The starting design is a nanobody that uses all three CDR loops to sit against a largely helical patch of a DUF3489 domain-containing protein from Pseudomonadota. Every structure and outcome here comes from prediction, and none has been measured in a lab.

Target: ASPNRETKHDKVLAMLRSKQGATIAAMMKTTGWQQHSVRGFLTGVVRKRLKLDLTSEKPGKDRIYRIKVTRPLAAKT

Starting nanobody: QVQLVESGGGLVQAGGSLRLSCAASGFTDPILAMRWYRQAPGKEREWVAAITWRGGYPYYADSVKGRFTISRDNAKNTVYLQMNSLKPEDTAVYYCNVLVVRDGGGLDEYWGQGTQVTVSA

Backbone model:
């Protein structure tokens, strides 16, 4: 294992930062996690431990989750 | 053995600047994020800033936005906090924190020992 290795947690964070956001089903598919593990990550880690502004809305059938987009550090490379 | 070593604290006049560093060592597991907290005498520890390890996305408490900048150097496993326009209210012990992803997907949390920042009027 490497401290810099991408994890399933990183992939979910990237989905949440995207303009389209993420549904629970999409996060489950990407991670292979059960629904309760995805929800636990959103509440317990994203909102509580990381203090990110996690929001959701239901424009259609499925609820879409997002986090507030911040400017990333300049990653030229 | 997992270690977090903070440095850069000290005494500074109001309006001044300090740069805190926190070097993480002894980890073999992926880092999810690194964070800064602070605790003033008689108060509860409060979150100050966080940065995601991959991508380097910074997040700040409202009380420090525009004055503090968090950054990281992945190659050195080090997070920084540039503190500008310091106020006496920023006086606190500042703590570094790291979240790591263990095998199996669980998260472990580690804290540094803290570094004192004192801002005089």
């Amino acid at each position: 294992a490497s401290p810099n290795r991408e994890t399933k947690h990183d992939k979910v964070l990237a989905m949440l930062r995207s303009k389209q956001g993420a549904t629970i089903a999409a996060m489950m598919k990407t991670t292979g996690w059960q629904q309760h593990s995805v929800r636990g990550f959103l509440t317990g880690v994203v909102r509580k431990r990381l203090k990110l502004d996690l929001t959701s809305e239901k424009p259609g059938k499925d609820r879409i989750y997002r986090i507030k987009v911040t400017r990333p550090l300049a990653a030229k490379t | 053995q997992v270690q977090l070593v903070e440095s850069g604290g000290g005494l500074v006049q109001a309006g001044g600047s300090l740069r805190l560093s926190c070097a993480a060592s002894g980890f073999t597991d992926p880092i999810l994020a690194m964070r800064w907290y602070r605790q003033a005498p008689g108060k509860e520890r409060e979150w100050v800033a966080a940065i995601t390890w991959r991508g380097g996305y910074p997040y700040y408490a409202d009380s420090v936005k525009g004055r503090f900048t968090i950054s990281r150097d992945n190659a050195k496993n080090t997070v920084y906090l540039q503190m500008n326009s310091l106020k006496p209210e920023d006086t606190a012990v500042y703590y570094c924190n790291v979240l790591v992803v263990r095998d199996g997907g669980g998260l472990d949390e580690y804290w540094g020992q803290g570094t004192q920042v004192t801002v005089s009027a």

Numbering is sequential along each chain, with no antibody scheme, and mutations are always in the nanobody. CDR1 and CDR2 meet the target's stretch from P3 to D10, and CDR2 also reaches its R17 and L52. CDR3 lies across the target's T7, H9, V45 and L50 and forms a salt bridge from E109 to the target's R49. Each mutant is built on the best design so far, the current lead, and compared with it.

What happens with P30Y, R54H and L99W together? The mutant is predicted to bind much worse. In the starting design, P30 rests on the target's R5 and T7, R54 hydrogen-bonds to its N4 backbone, and L99 leans on its R49 and L50. The mutant has no reliable placement, so the damage cannot be traced to any one site.

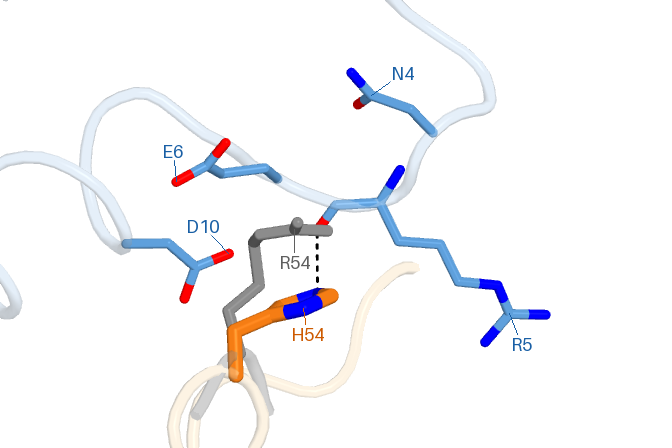
R54H beside the target's N4, R5, E6 and D10, with the old side chain gray, the new one orange and target residues blue. Dashes in these pictures mark polar contacts in a single prediction; the description keeps to bonds found in a majority of the models.

How does CDR3 take L107W and E109W? The modelled interaction gets far weaker. L107 touches the target's V45, and E109 pairs with its R49. Tryptophan adds bulk at both sites and cannot form that salt bridge, though the docking is too uncertain to show which matters.

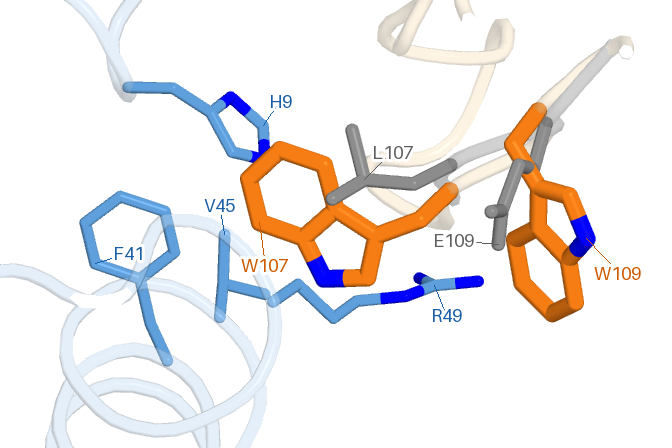
L107W and E109W laid onto the earlier design's pose, with the target's H9, F41, V45 and R49.

What does G105T do on its own? It is predicted to bind better and becomes the current lead. Threonine keeps glycine's backbone hydrogen bond to the target's H9 and adds a side chain against its W33. That extra packing probably explains the gain, which comes even as the nanobody's R35 nears the target's like-charged R49.

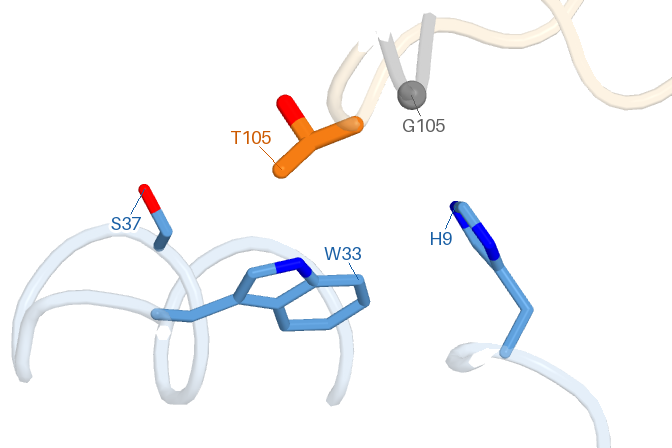
G105T with the target's H9, W33 and S37.

What about P30Q and I31L in CDR1? Predicted binding is much worse. Glutamine only grazes the target's R5 and T7, where proline sat firmly. Leucine loses both the backbone hydrogen bond and the packing that isoleucine had with the target's P3, so this edge of the interface seems to loosen.

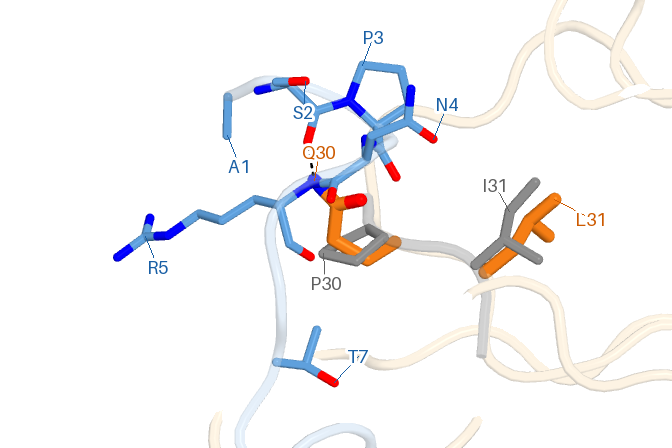
P30Q and I31L with the target's A1 through R5 and T7.

Where do V101P and L107V take the design? The modelled interaction gets stronger, and both are carried forward. Proline meets the target's T7 and H9 as valine did, and V107 stays on its V45. Nearby, T105 reaches the target's S37 and G106 gains a backbone hydrogen bond to its H9. A stiffer, trimmer loop may seat better, but the credit belongs to the pair.

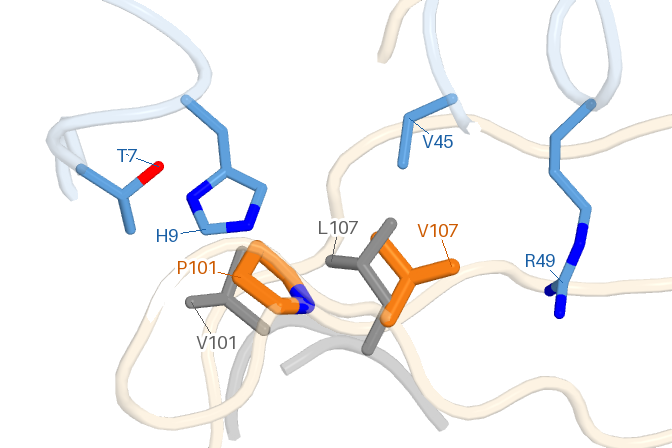
L107V and V101P with the target's T7, H9, V45 and R49.

How does R54H fare alongside L99F? This mutant is predicted to bind far worse and has no dependable pose. In the current lead, R54 lies along the target's N4, E6 and D10, and L99 touches its L50. Histidine is shorter and mostly uncharged, and phenylalanine needs more room than leucine, so either could be responsible.

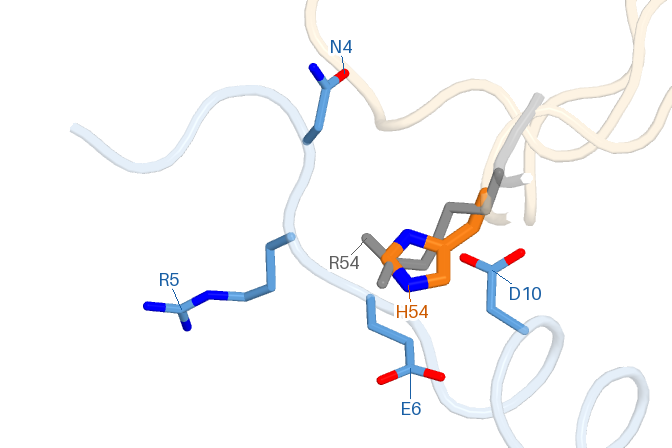
R54H with the target's N4, R5, E6 and D10.

What follows from P30Y, G56L and P58W? The modelled interaction gets much weaker, and the nanobody shifts. Tyrosine keeps proline's neighbors, the target's R5 and T7, and adds its P3, while L56 finds no lasting partner. W58 trades a backbone hydrogen bond to the target's T70 for contact with its A75 and K76, and I31 comes away from the target's P3. The added bulk may be nudging the loops out of position.

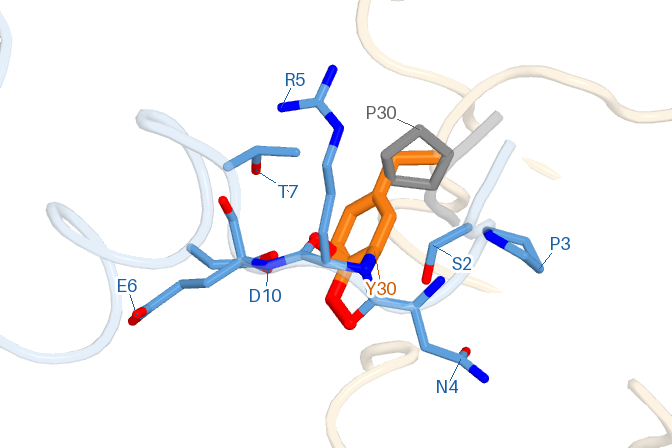
P30Y with the target's S2 through T7 and D10.

What do T52W and T105P bring? The pair is predicted to bind better and makes the new lead. T52 had no stable contact, whereas tryptophan lies along the target's helix at D10, L13, A14 and R17 and hydrogen-bonds to D10. Proline keeps the contacts of T105 and adds the target's F41, a natural partner for its nonpolar ring. These gains apparently outweigh the lost backbone hydrogen bonds from I31 and P58.

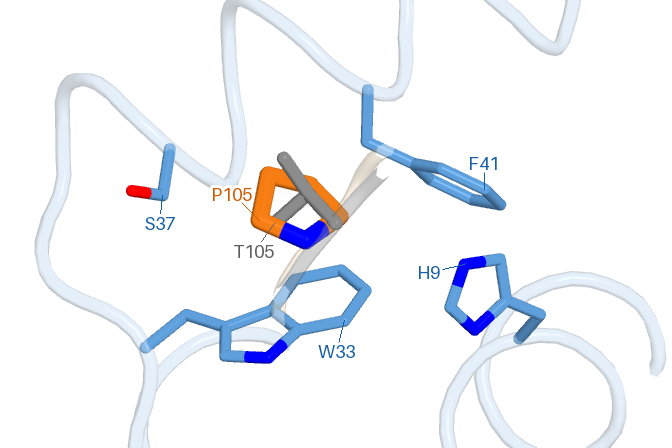
T105P with the target's H9, W33, S37 and F41.

And L32I, P101L and R102Q? Predicted binding becomes far worse, with no convincing way to dock. In the current lead, L32 and P101 both press on the target's H9, and R102 brushes it. Reshaping so much around one histidine may be disruptive, but no single mutation can be blamed.

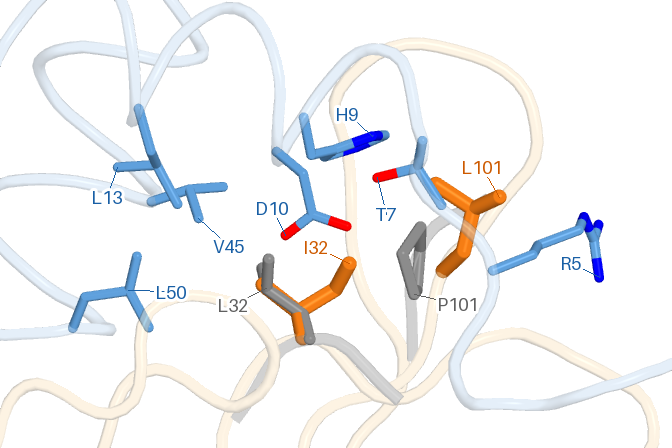
L32I and P101L with the target's R5, T7, H9, D10, L13, V45 and L50.

What is the effect of I31V, R54H and P101L? The modelled interaction is much weaker. V31 sits more closely on the target's P3, and H54 and L101 keep their predecessors' partners, so the mutated sites explain little. Elsewhere, L32 leaves the target's H9 and W52 loses its hydrogen bond to the target's D10, hinting at a less snug fit.

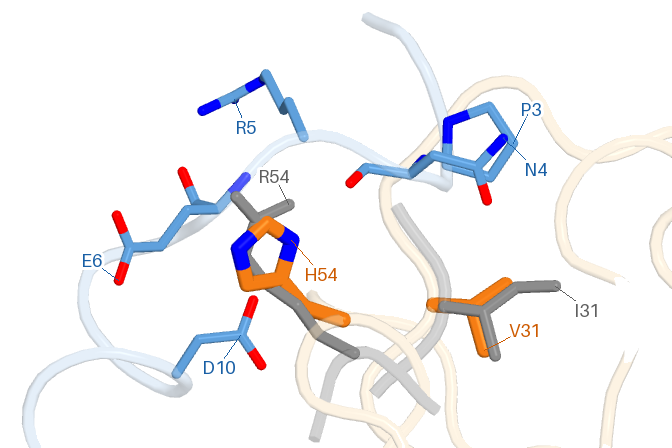
R54H and I31V with the target's P3 through E6 and D10.

How do D29F and Y59V compare? The modelled interaction is about as strong as before, and neither is kept. Phenylalanine only skims the target's N-terminus, much like aspartate. Valine gives up tyrosine's hydrogen bond to the target's L50 backbone and touches its K51 instead, while I31 regains the target's P3. The tyrosine looks dispensable.

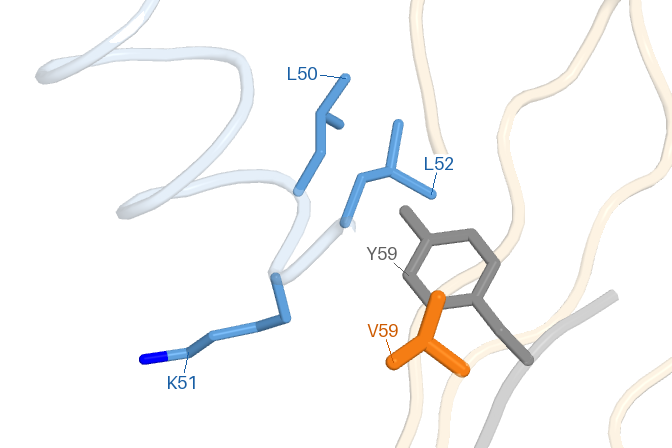
Y59V with the target's L50, K51 and L52.

What comes of G104Y, P105I and V107L? The mutant is predicted to bind much worse. Y104 keeps its backbone hydrogen bond to the target's H9 and takes over the W33 and S37 surface that P105 covered. I105 lies against the target's G40 and F41, and L107 adds its R49 to V45. Positions 105 and 106 both stop hydrogen-bonding to the target's H9, suggesting that the larger residues displace the loop.

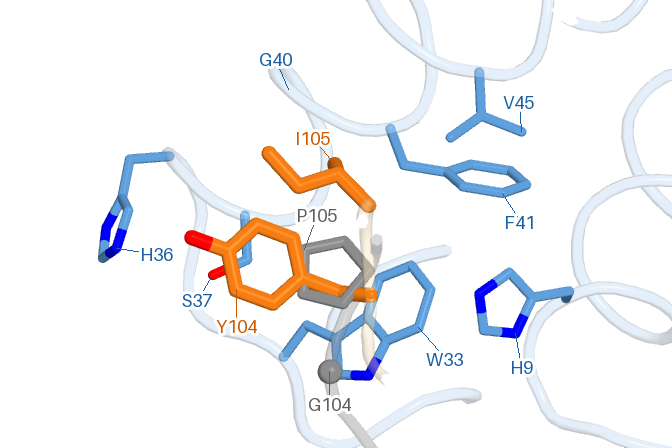
P105I and G104Y with the target's H9, W33, H36, S37, G40, F41 and V45.

What if the changes are P101K and P105Y? The modelled interaction gets far weaker, and no trustworthy pose emerges. P101 sits on the target's T7 and H9, and P105 on its W33, S37 and F41. Larger, more flexible replacements plausibly cost the loop its shape.

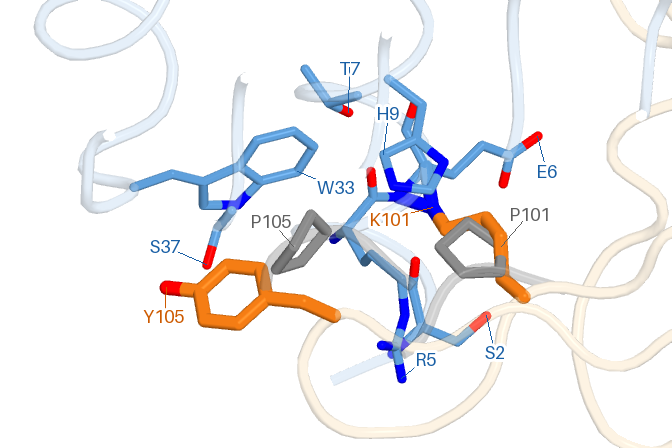
P105Y and P101K with the target's S2, R5, E6, T7, H9, W33 and S37.

What results from Y57M, Y59V and V100T? This combination is predicted to bind better, and all three join the current lead. Methionine keeps tyrosine's contacts with the target's R17 and L52 and also reaches its I67, while G55 gains a backbone hydrogen bond to that R17. V59 loses its hydrogen bond and only brushes the target, and position 100 has no steady partner before or after. The flexible, nonpolar methionine is a plausible source of the gain, though it is not tested alone.

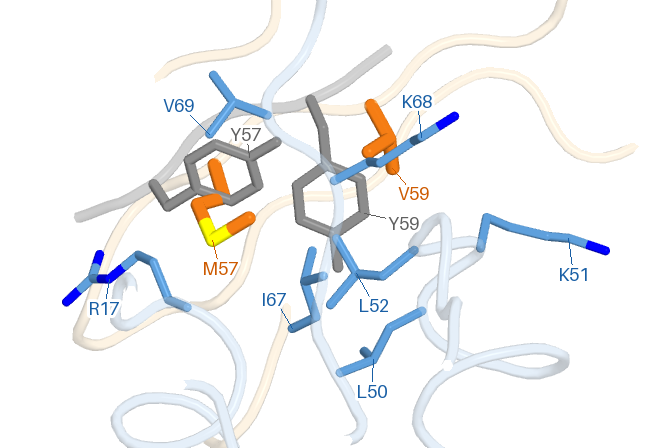
Y57M and Y59V with the target's R17, L50, K51, L52, I67, K68 and V69.

How does the design respond to R35Y and G104S? Predicted binding is far worse, and the pose moves. Tyrosine keeps the hydrogen bond to the target's R49 backbone, adds one to its L50 and removes a like-charge pairing. However, serine loses glycine's backbone bond to the target's H9, and W52 pulls away from the target's D10 and A14. Those losses seem to outweigh the local gains.

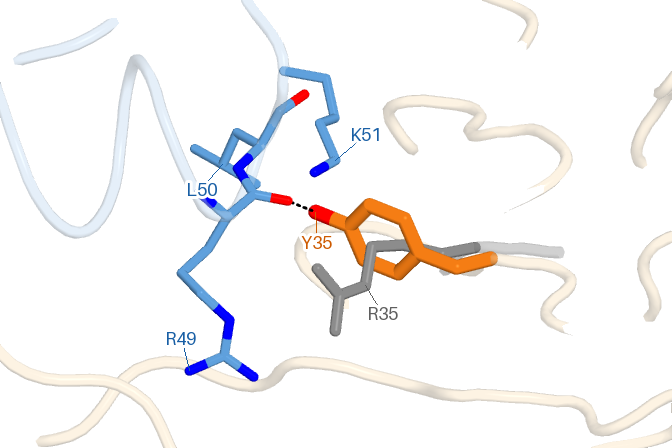
R35Y with the target's R49, L50 and K51.

What about G104Q with V107W? The modelled interaction weakens sharply. Tryptophan adds the target's G44 to valine's contacts with V45 and R49. Glutamine hydrogen-bonds to the target's S37, but both it and G106 lack the backbone bonds to the target's H9 seen in the current lead. New side-chain contacts appear to be a poor trade for that backbone grip.

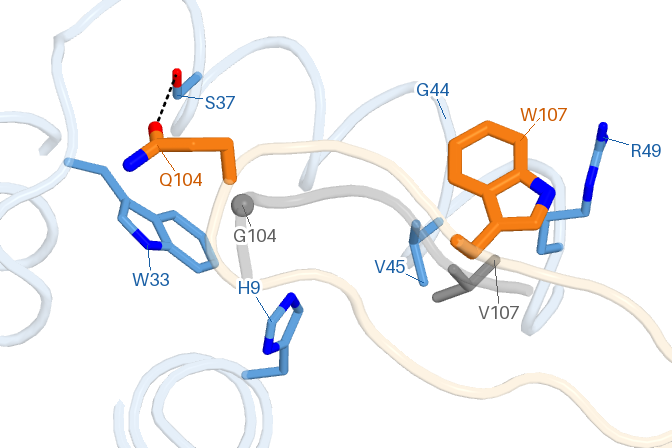
V107W and G104Q with the target's H9, W33, S37, G44, V45 and R49.

Where do W52G and G104D leave things? The mutant is predicted to bind worse. Glycine abandons the tryptophan's whole patch on the target's helix, and G55 loses its bond to the target's R17. Aspartate only grazes the target's H9, where G104 made a hydrogen bond. A new salt bridge from R54 to the target's D10 apparently does not compensate.

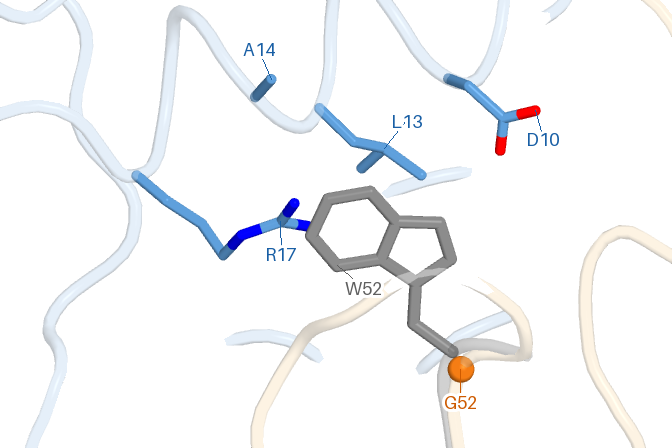
W52G with the target's D10, L13, A14 and R17.

What happens with P30K, P101I and D103G? The modelled interaction gets much weaker. Lysine puts a positive charge near the target's R5, isoleucine keeps proline's partners, and G103 drops a faint touch on the target's W33. Meanwhile, L32 and G106 let go of the target's H9, and P105 leaves its F41. Charge repulsion and a looser CDR3 may both contribute.

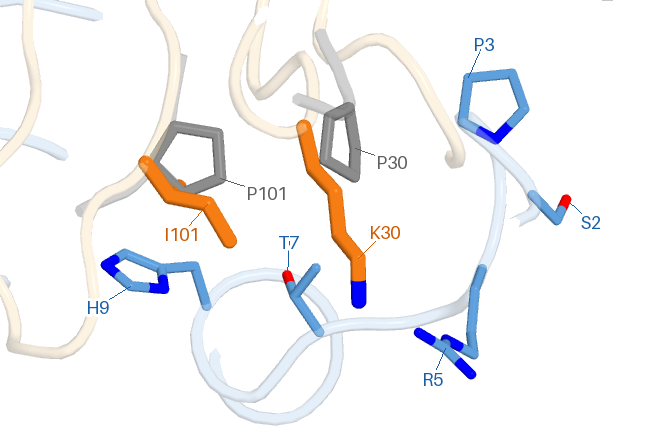
P30K and P101I with the target's S2, P3, R5, T7 and H9.

The best design overall carries T52W, Y57M, Y59V, V100T, V101P, G105P and L107V. It is predicted to bind far better than the start, with a confidently modelled interface.

Final nanobody: QVQLVESGGGLVQAGGSLRLSCAASGFTDPILAMRWYRQAPGKEREWVAAIWWRGGMPVYADSVKGRFTISRDNAKNTVYLQMNSLKPEDTAVYYCNVLTPRDGPGVDEYWGQGTQVTVSA

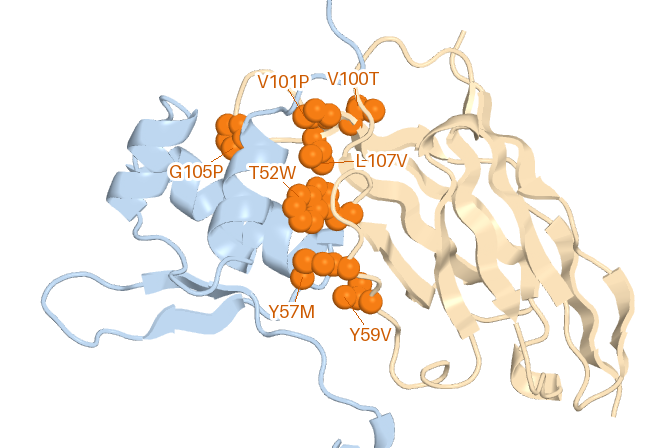
The whole final complex, with the target pale blue, the nanobody pale orange and side chains that differ from the start as orange spheres.

The predictions favor a compact CDR3 that holds the target's H9 through backbone hydrogen bonds from G104, P105 and G106, with L32 and P101 alongside. They favor proline at 105 against the target's W33, S37 and F41, a small nonpolar residue at 107 on its V45, and an acid at 109 facing its R49. In CDR2, they favor tryptophan at 52 along the target's D10 to R17 helix, methionine at 57 near its L52 and I67, and arginine at 54 beside its acidic E6 and D10. Position 59 seems more forgiving.

The predictions disfavor replacing P30, P101 or G104, putting histidine at 54, and adding aromatic bulk at 99, 105 or 107. Those changes all come in combinations, so each warning is an inference. Broadly, the modelled target rewards filling unused surface, as long as the hold on its H9 stays intact.